Client: The target is a DUF2750 domain-containing protein from Pseudomonadota: MIVNQKQLEAVFALPERKKFEYFIKKVADQEQAWGLYCEGWAMAGTNDGRQVLLLWPAREFAEVCRSAQWERFEPRSISVYDLINNVIPVIKTEGNLIGVLYGPDGRGVIPAFSDFEAALDYELGKF

The starting nanobody, numbered sequentially along the chain like the target, is: EVQLVESGGGLVQTGGSLRLSCTASGSISKFFLMGWYRQVPGTQYELVAGIFKSGIPLYEDSVKGRFTISRDNAKNTLYLQMNSLKPEDTGMYYCAGLDLSESKNSWGQGTQVTVSS

Co-folded model of the target and the binder:
Amino acid sequence: MIVNQKQLEAVFALPERKKFEYFIKKVADQEQAWGLYCEGWAMAGTNDGRQVLLLWPAREFAEVCRSAQWERFEPRSISVYDLINNVIPVIKTEGNLIGVLYGPDGRGVIPAFSDFEAALDYELGKF
Amino acid sequence: EVQLVESGGGLVQTGGSLRLSCTASGSISKFFLMGWYRQVPGTQYELVAGIFKSGIPLYEDSVKGRFTISRDNAKNTLYLQMNSLKPEDTGMYYCAGLDLSESKNSWGQGTQVTVSS
């Protein structure tokens, strides 16, 4: 386990800006993001009818969020390069959203795609 | 297997208070997250209030400032103090605990909260 329980609690309690920063740094460092999968990726609905693809920076965060509706889902990784080159473009074309670090309370961060892509490019360029 | 049993539900008028208790058959110190879930008709359970092993609480926006969650590991009991109750707080409330070594939550059988106007 690369994320201990104390870190899980602290990160889920962060304000939105800090959650986004943490997600970007961890995803760039590990070159992968995590979703919940069971014959399709876990998506949350918005009030305006769009869907939100849910992503976490490590397996352990996704495990905590297997609530009643996703208990049969399993954490599965997406390489950061697949995320940038394939997943983000498809979600954009569908008119849907990406949400990062949603907690057990059902709240997380929905970054603008331009901010998301720019932040990932910046952090990946440091290596 | 830890069994969870809820109590403290009932009928109360708008503006009233209730205190829910969730008593475990064993140690709750192993639970990374414990919480109270309300069943949303026709779909799923939503977390109303949760509390991490460390004592850090989480609240749904609609109850923040009105509800207080606490856990007493020595008594193996989780509490939810519900103040300023509103009709929209009506529902079946379930206690649940997540042990990170397991893939499923431990669930209680629920206690009914009904808030009349």

Consultant: All structures and binding outcomes here come from computer predictions, and none is measured.

Client: The first trial is L98R, in CDR3. What happens?

Consultant: Predicted binding is about the same, so the starting design remains the parent. The binder's Leu98 rests against the target's Val64. With a long, charged arginine there, the complex cannot be placed reliably, so I can't say what the new side chain touches.

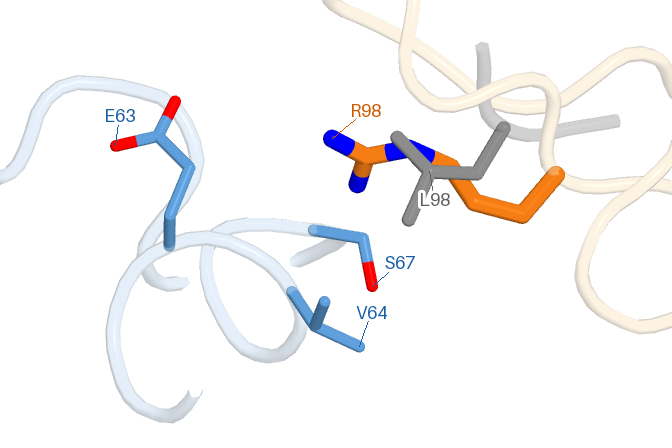
L98R beside the target's Glu63, Val64 and Ser67, with the old side chain gray, the new one orange and target residues blue. The close-ups each come from a single predicted structure, whose polar contacts are dashed; only those that persist from model to model count as bonds in the text.

Client: What about K53E, in CDR2?

Consultant: It weakens predicted binding and is not kept. The binder's Lys53 hydrogen-bonds through its backbone to the target's Glu9. The variant's geometry is uncertain, but swapping a positive charge for a negative one near that glutamate is plausibly unfavorable.

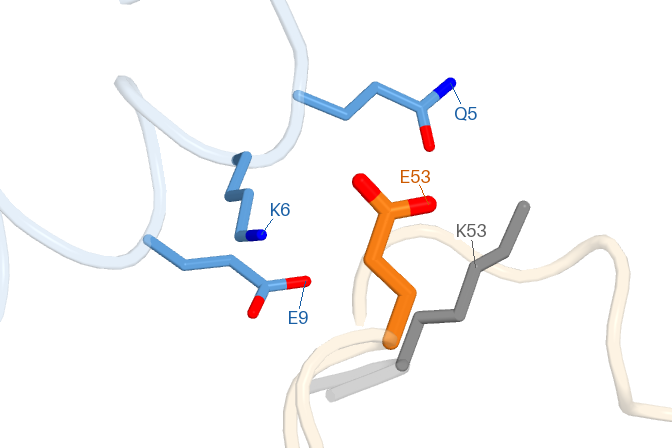
K53E laid onto the parent's pose, with the target's Gln5, Lys6 and Glu9.

Client: And a neutral residue there, K53N?

Consultant: Predicted binding is weaker again, with no dependable structure to inspect. Asparagine is uncharged, so repulsion from the target's Glu9 cannot explain both results. Losing the lysine itself may be what matters.

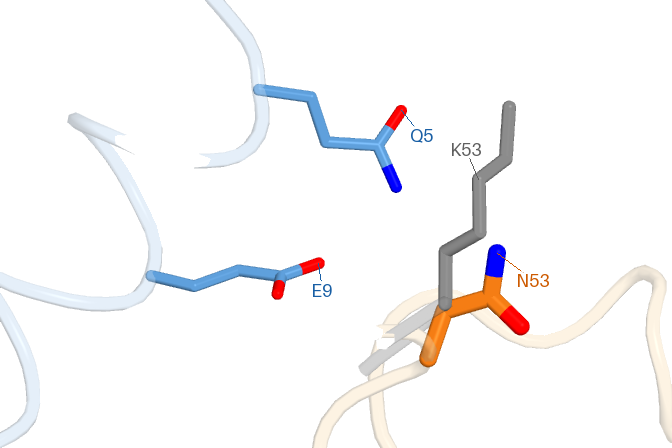
K53N with the target's Gln5 and Glu9.

Client: How does K53Y fare?

Consultant: This also gives weaker predicted binding and an uncertain placement, so Lys53 stays. Acidic, small polar and aromatic replacements all fall short, although each has a backbone that could bond to the target's Glu9. I infer that lysine's charge or flexible reach suits this spot.

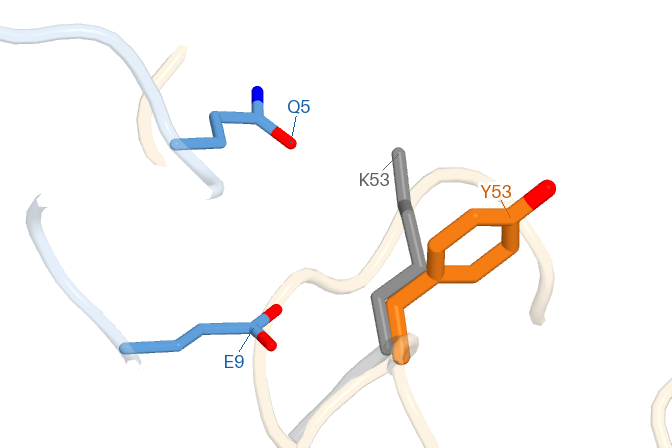
K53Y superimposed on the parent's pose, near the target's Gln5 and Glu9.

Client: What does S101E do in CDR3?

Consultant: Predicted binding is stronger, and this variant becomes the parent. Neither serine nor glutamate at 101 holds a consistent contact with the target. Elsewhere, the binder's Leu100 gains contact with the target's Val64, while its Phe52 loses the target's Phe12. The mutation may change how CDR3 sits, but the contacts give no direct explanation.

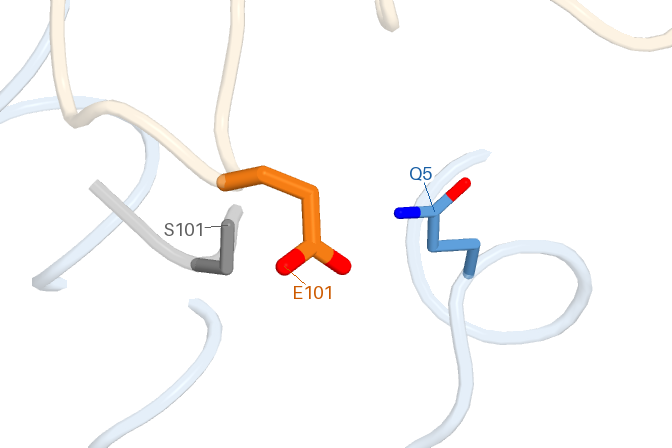
S101E with the target's Gln5.

Client: Now L98R, with Glu101 in place?

Consultant: Predicted binding is much stronger, making this the new parent. Before the mutation, Leu98 lies against the target's Ser67 and Ala68. Arg98 instead forms a salt bridge with the target's Glu63, hydrogen-bonds to that residue's backbone and lies along the target's Arg66, despite their like charges. The binder's Tyr37 gains a hydrogen bond to the target's Ser67, Phe52 recovers Phe12 and Leu100 reaches Glu63, while Leu58 loses Asp105.

Arginine can pair with an acid and donate to a backbone carbonyl at once, which leucine cannot. Since the same mutation brings no gain in the starting design, its benefit appears to depend on Glu101.

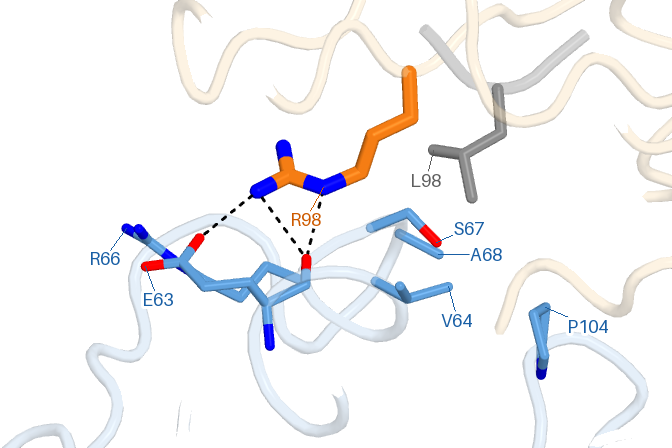
L98R among the target's Glu63, Val64, Arg66, Ser67, Ala68 and Pro104.

Client: Next is I56N, in CDR2.

Consultant: Predicted binding is essentially unchanged, and the parent stays. The binder's Ile56 only grazes the target's Glu9, whereas asparagine hydrogen-bonds to it. Leu100 gains the target's Gln5, and Phe52 loses Phe12. An added hydrogen bond need not bring a net gain, perhaps because both partners must give up bonds to water.

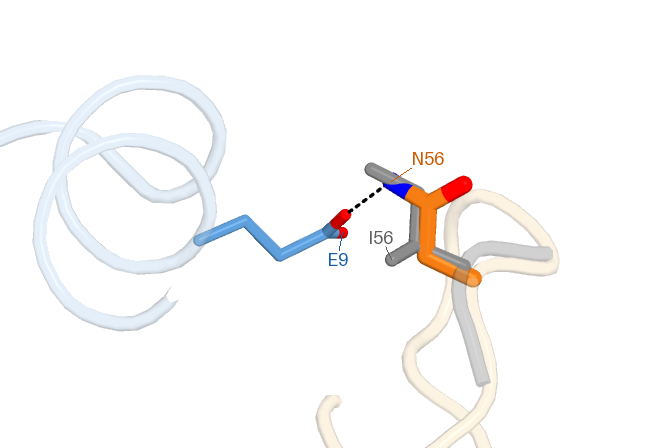
I56N next to the target's Glu9.

Client: What about I56G+L58E+L100F?

Consultant: Together they make predicted binding much weaker, and the set is dropped. In the parent, Ile56 skims the target's Glu9, Leu58 sits against its Pro104, and Leu100 covers its Glu63 and Val64. The variant has no trustworthy pose. Glycine could loosen CDR2, glutamate could be unwelcome near the target's Asp105, and phenylalanine could crowd the helix, but no single mutation can be blamed.

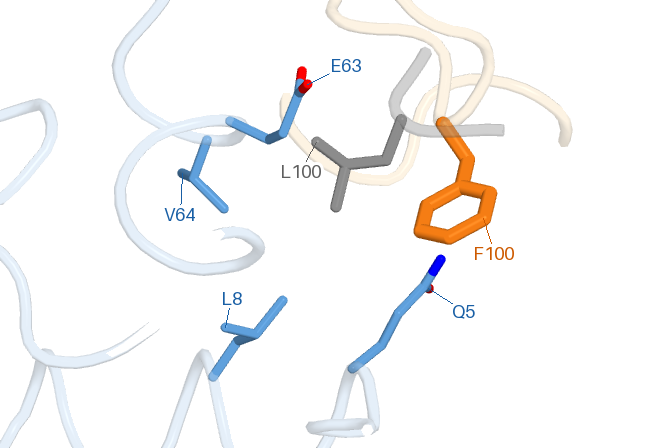
L100F, with the variant laid onto the parent's pose, near the target's Gln5, Leu8, Glu63 and Val64.

Client: And L58F on its own?

Consultant: There is no real change in predicted binding, so Leu58 stays. The larger ring extends the contact from the target's Pro104 to its Asp105. The binder's Phe52 shifts from Phe12 to Pro104 and Leu100 gains Gln5, but Leu47 loses Pro104 and Asn105 loses its hydrogen bond to the target's Glu71. The gains and losses seem to cancel.

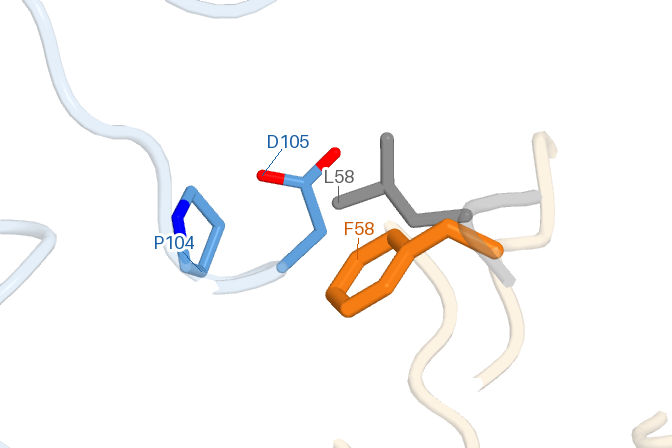
L58F with the target's Pro104 and Asp105.

Client: What does R98N give?

Consultant: Much weaker predicted binding, so Arg98 is retained. Asparagine only brushes the target's Glu63, Val64 and Ser67, and the salt bridge and backbone hydrogen bond to Glu63 disappear. The binder's Ser103 gains a backbone hydrogen bond with the target's Arg66, but Tyr37, Leu47 and Phe52 each lose a contact. A short, neutral amide apparently cannot stand in for arginine.

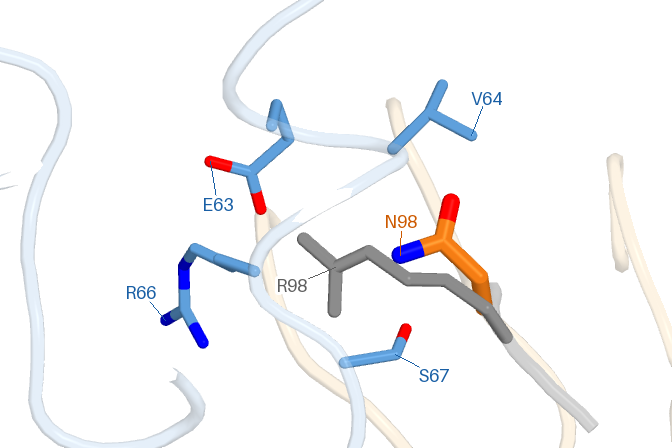
R98N with the target's Glu63, Val64, Arg66 and Ser67.

Client: How about S103Q, further along CDR3?

Consultant: Predicted binding weakens, and the mutation is left behind. The binder's Ser103 hydrogen-bonds to the target's Glu63 and Arg66. Glutamine merely leans on Glu63, and Arg98 stops lying against Arg66. A small hydroxyl can both donate and accept hydrogen bonds at close range, whereas glutamine is probably too long for this arrangement.

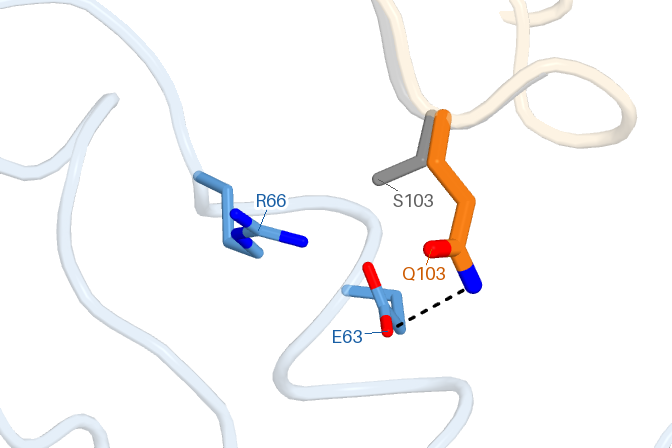
S103Q beside the target's Glu63 and Arg66.

Client: Then comes F52Y+S54Y+I56N, all in CDR2.

Consultant: Predicted binding is stronger, and all three mutations pass into the new parent. Tyr52 keeps phenylalanine's contacts with the target's Glu9 and Phe12 and adds Pro104. Where Ser54 hydrogen-bonds to Glu9, Tyr54 bonds to it through the backbone and spreads its ring over the target's Gln5, Lys6 and Glu9. Asn56 replaces isoleucine's glancing contact with side-chain and backbone hydrogen bonds to Glu9. The binder's Gly55 adds a backbone bond to Glu9 and Leu100 gains Gln5, while Tyr37 loses its bond to Ser67.

The loop now cups the glutamate, whose carboxylate is well suited to accepting hydrogen bonds. I56N alone makes no difference, so the gain seems to need at least one tyrosine, but this trial cannot divide the credit.

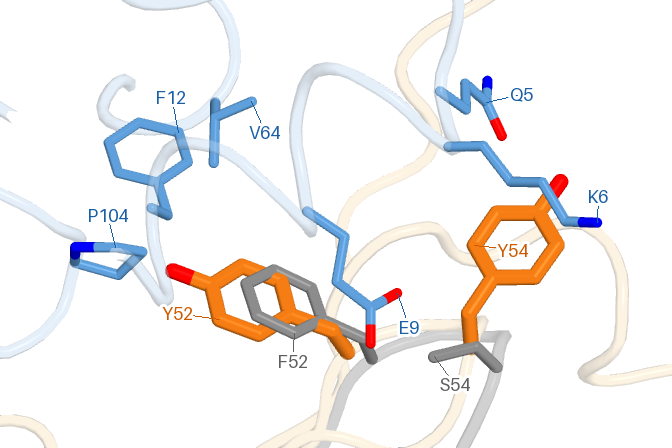
F52Y and S54Y with the target's Gln5, Lys6, Glu9, Phe12, Val64 and Pro104.

Client: What happens with L100H+E101Y+S103G?

Consultant: Predicted binding becomes much weaker, and the parent stands. In the parent, Leu100 touches the target's Gln5, Glu63 and Val64, Glu101 is barely within reach of Gln5, and Ser103 bonds to Glu63 and Arg66. The variant cannot be positioned with confidence. It gives up a hydrophobic side chain, the previously helpful glutamate and a hydrogen-bonding hydroxyl, and any of these losses could contribute.

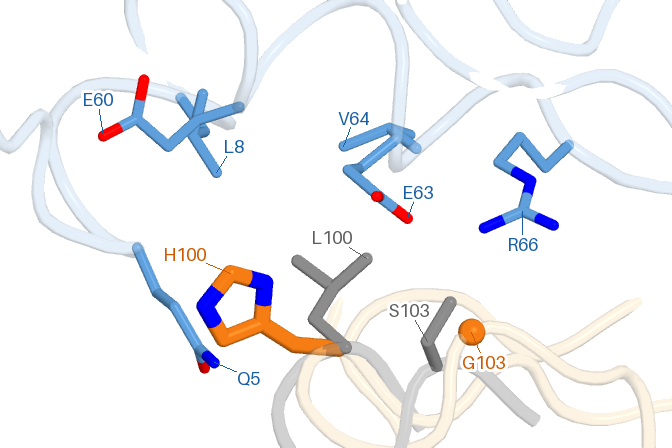
L100H and S103G overlaid on the parent's pose, with the target's Gln5, Leu8, Glu60, Glu63, Val64 and Arg66.

Client: And Y52L?

Consultant: Predicted binding holds about level, so Tyr52 is kept. Leucine still touches the target's Glu9 but gives up Phe12 and Pro104, while the binder's Tyr37 regains its hydrogen bond to the target's Ser67. The ring at 52 therefore seems dispensable, which points toward Tyr54, perhaps together with Asn56, as the source of the CDR2 gain.

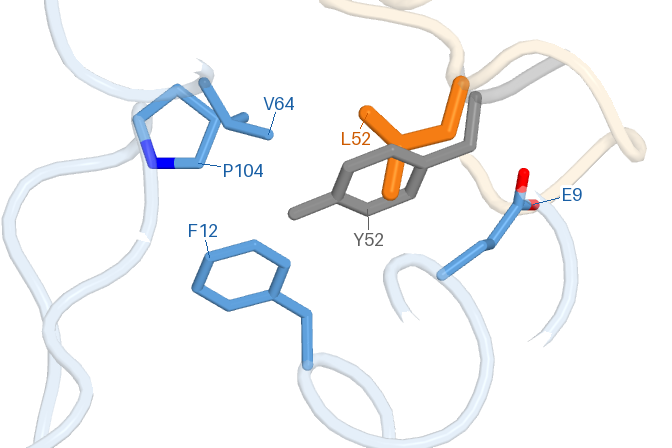
Y52L with the target's Glu9, Phe12, Val64 and Pro104.

Client: What is the effect of R98G?

Consultant: Predicted binding is far weaker, and the mutation is discarded. In this parent, Arg98 forms a salt bridge with the target's Glu63 and hydrogen-bonds to the backbones of Glu63 and Arg66. Glycine makes no lasting contact, and the binder's Ser103 also loses its bond to Arg66. The arginine may thus help hold its neighbors in place.

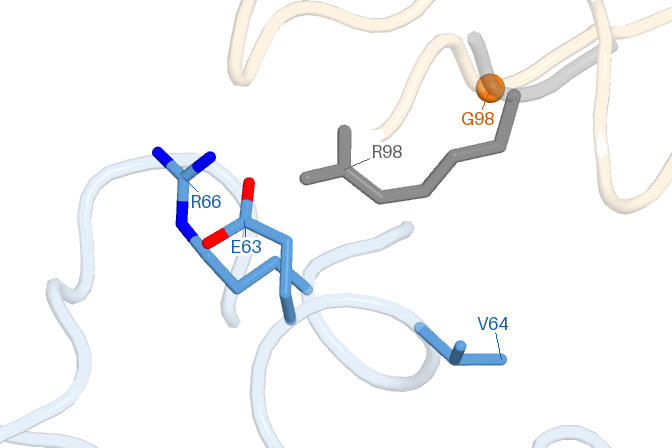
R98G with the target's Glu63, Val64 and Arg66.

Client: What about N105K, in CDR3?

Consultant: It makes predicted binding much weaker and is not carried forward. The binder's Asn105 hydrogen-bonds to the target's Arg66 backbone and to Glu71, which it also rests against. Lysine might be expected to pair with that glutamate, yet it finds no stable partner and the nanobody shifts. The binder's Phe32 moves from the target's Val64 to Phe12 and Pro104, Leu33 gains the target's Asp105, and Leu47 and Tyr52 lose Pro104. A compact amide seems to fit better here than a long, charged chain.

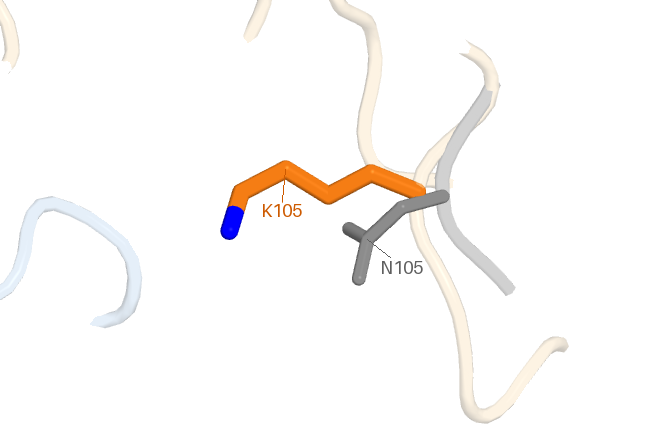
N105K with the old binder laid onto the new pose, and no target residue close enough to be drawn.

Client: And R98K, which keeps the charge?

Consultant: Predicted binding is much weaker here too, so Arg98 stays. Lysine keeps the salt bridge to the target's Glu63 and the bonds to the Glu63 and Arg66 backbones, but it lies against Val64 instead of Arg66. The binder's Ser103 loses its bonds to Glu63 and Arg66, and Leu100 loses Glu63, although Asn105 gains a backbone bond with Glu71. Charge alone is evidently not enough. Arginine's flat guanidinium group may support the surrounding network in a way that lysine, asparagine and glycine cannot.

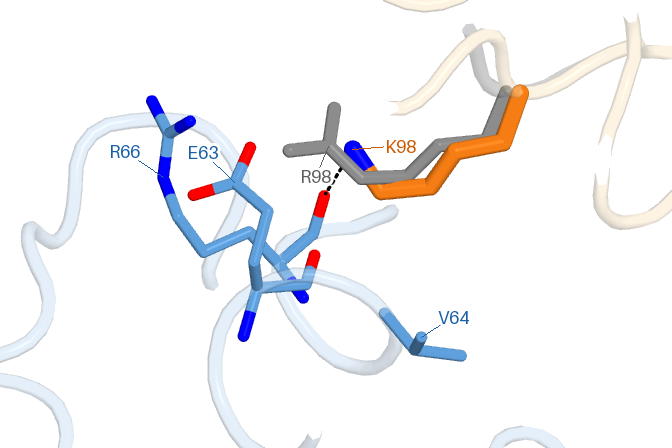
R98K with the target's Glu63, Val64 and Arg66.

Client: Which design is best overall?

Consultant: The one carrying F52Y+S54Y+I56N+L98R+S101E, whose predicted binding is much stronger than the starting design's and whose interface is modelled with confidence.

Its sequence is: EVQLVESGGGLVQTGGSLRLSCTASGSISKFFLMGWYRQVPGTQYELVAGIYKYGNPLYEDSVKGRFTISRDNAKNTLYLQMNSLKPEDTGMYYCAGRDLEESKNSWGQGTQVTVSS

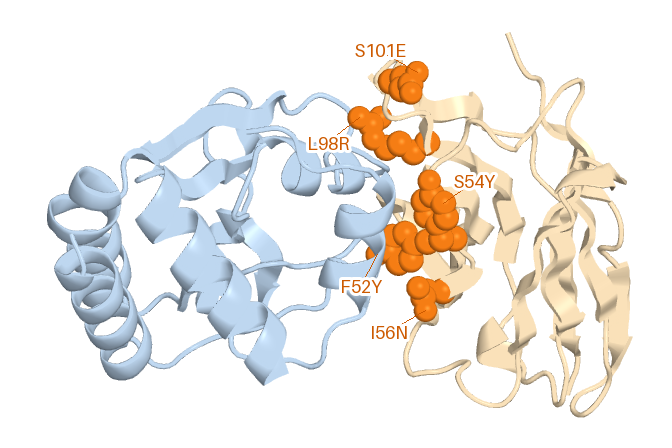
The whole final complex, with the target pale blue, the binder pale orange and side chains that differ from the start as orange spheres.

Client: So what does this target want from a binder?

Consultant: The predictions favor a polar CDR3 network around the target's Glu63, Arg66 and Glu71. On the binder, that means arginine at 98, a small hydroxyl at 103 and asparagine at 105, with glutamate at 101 apparently helping indirectly.

At the target's Glu9, they favor a CDR2 rich in hydrogen-bond donors, with Tyr54 and Asn56 as part of a combined change. Lysine is preferred at 53, and in the final model it bonds to the target's Gln5. Positions 52 and 58 accept either leucine or an aromatic ring.

The binder's Phe32 and Leu100 cover the target's Gln5 and Val64, Leu33 and Leu47 meet its Pro104, and Gln44, Asp61 and Trp107 bond to its Gln69, Arg107 and Glu71 respectively. None of these is mutated alone, so their importance is less certain.

The predictions argue against replacing Arg98, even with lysine, against glutamine at 103 or lysine at 105, and against giving up Lys53. They also disfavor both combinations that replace Leu100 while introducing a glycine, though the responsible mutations remain unknown.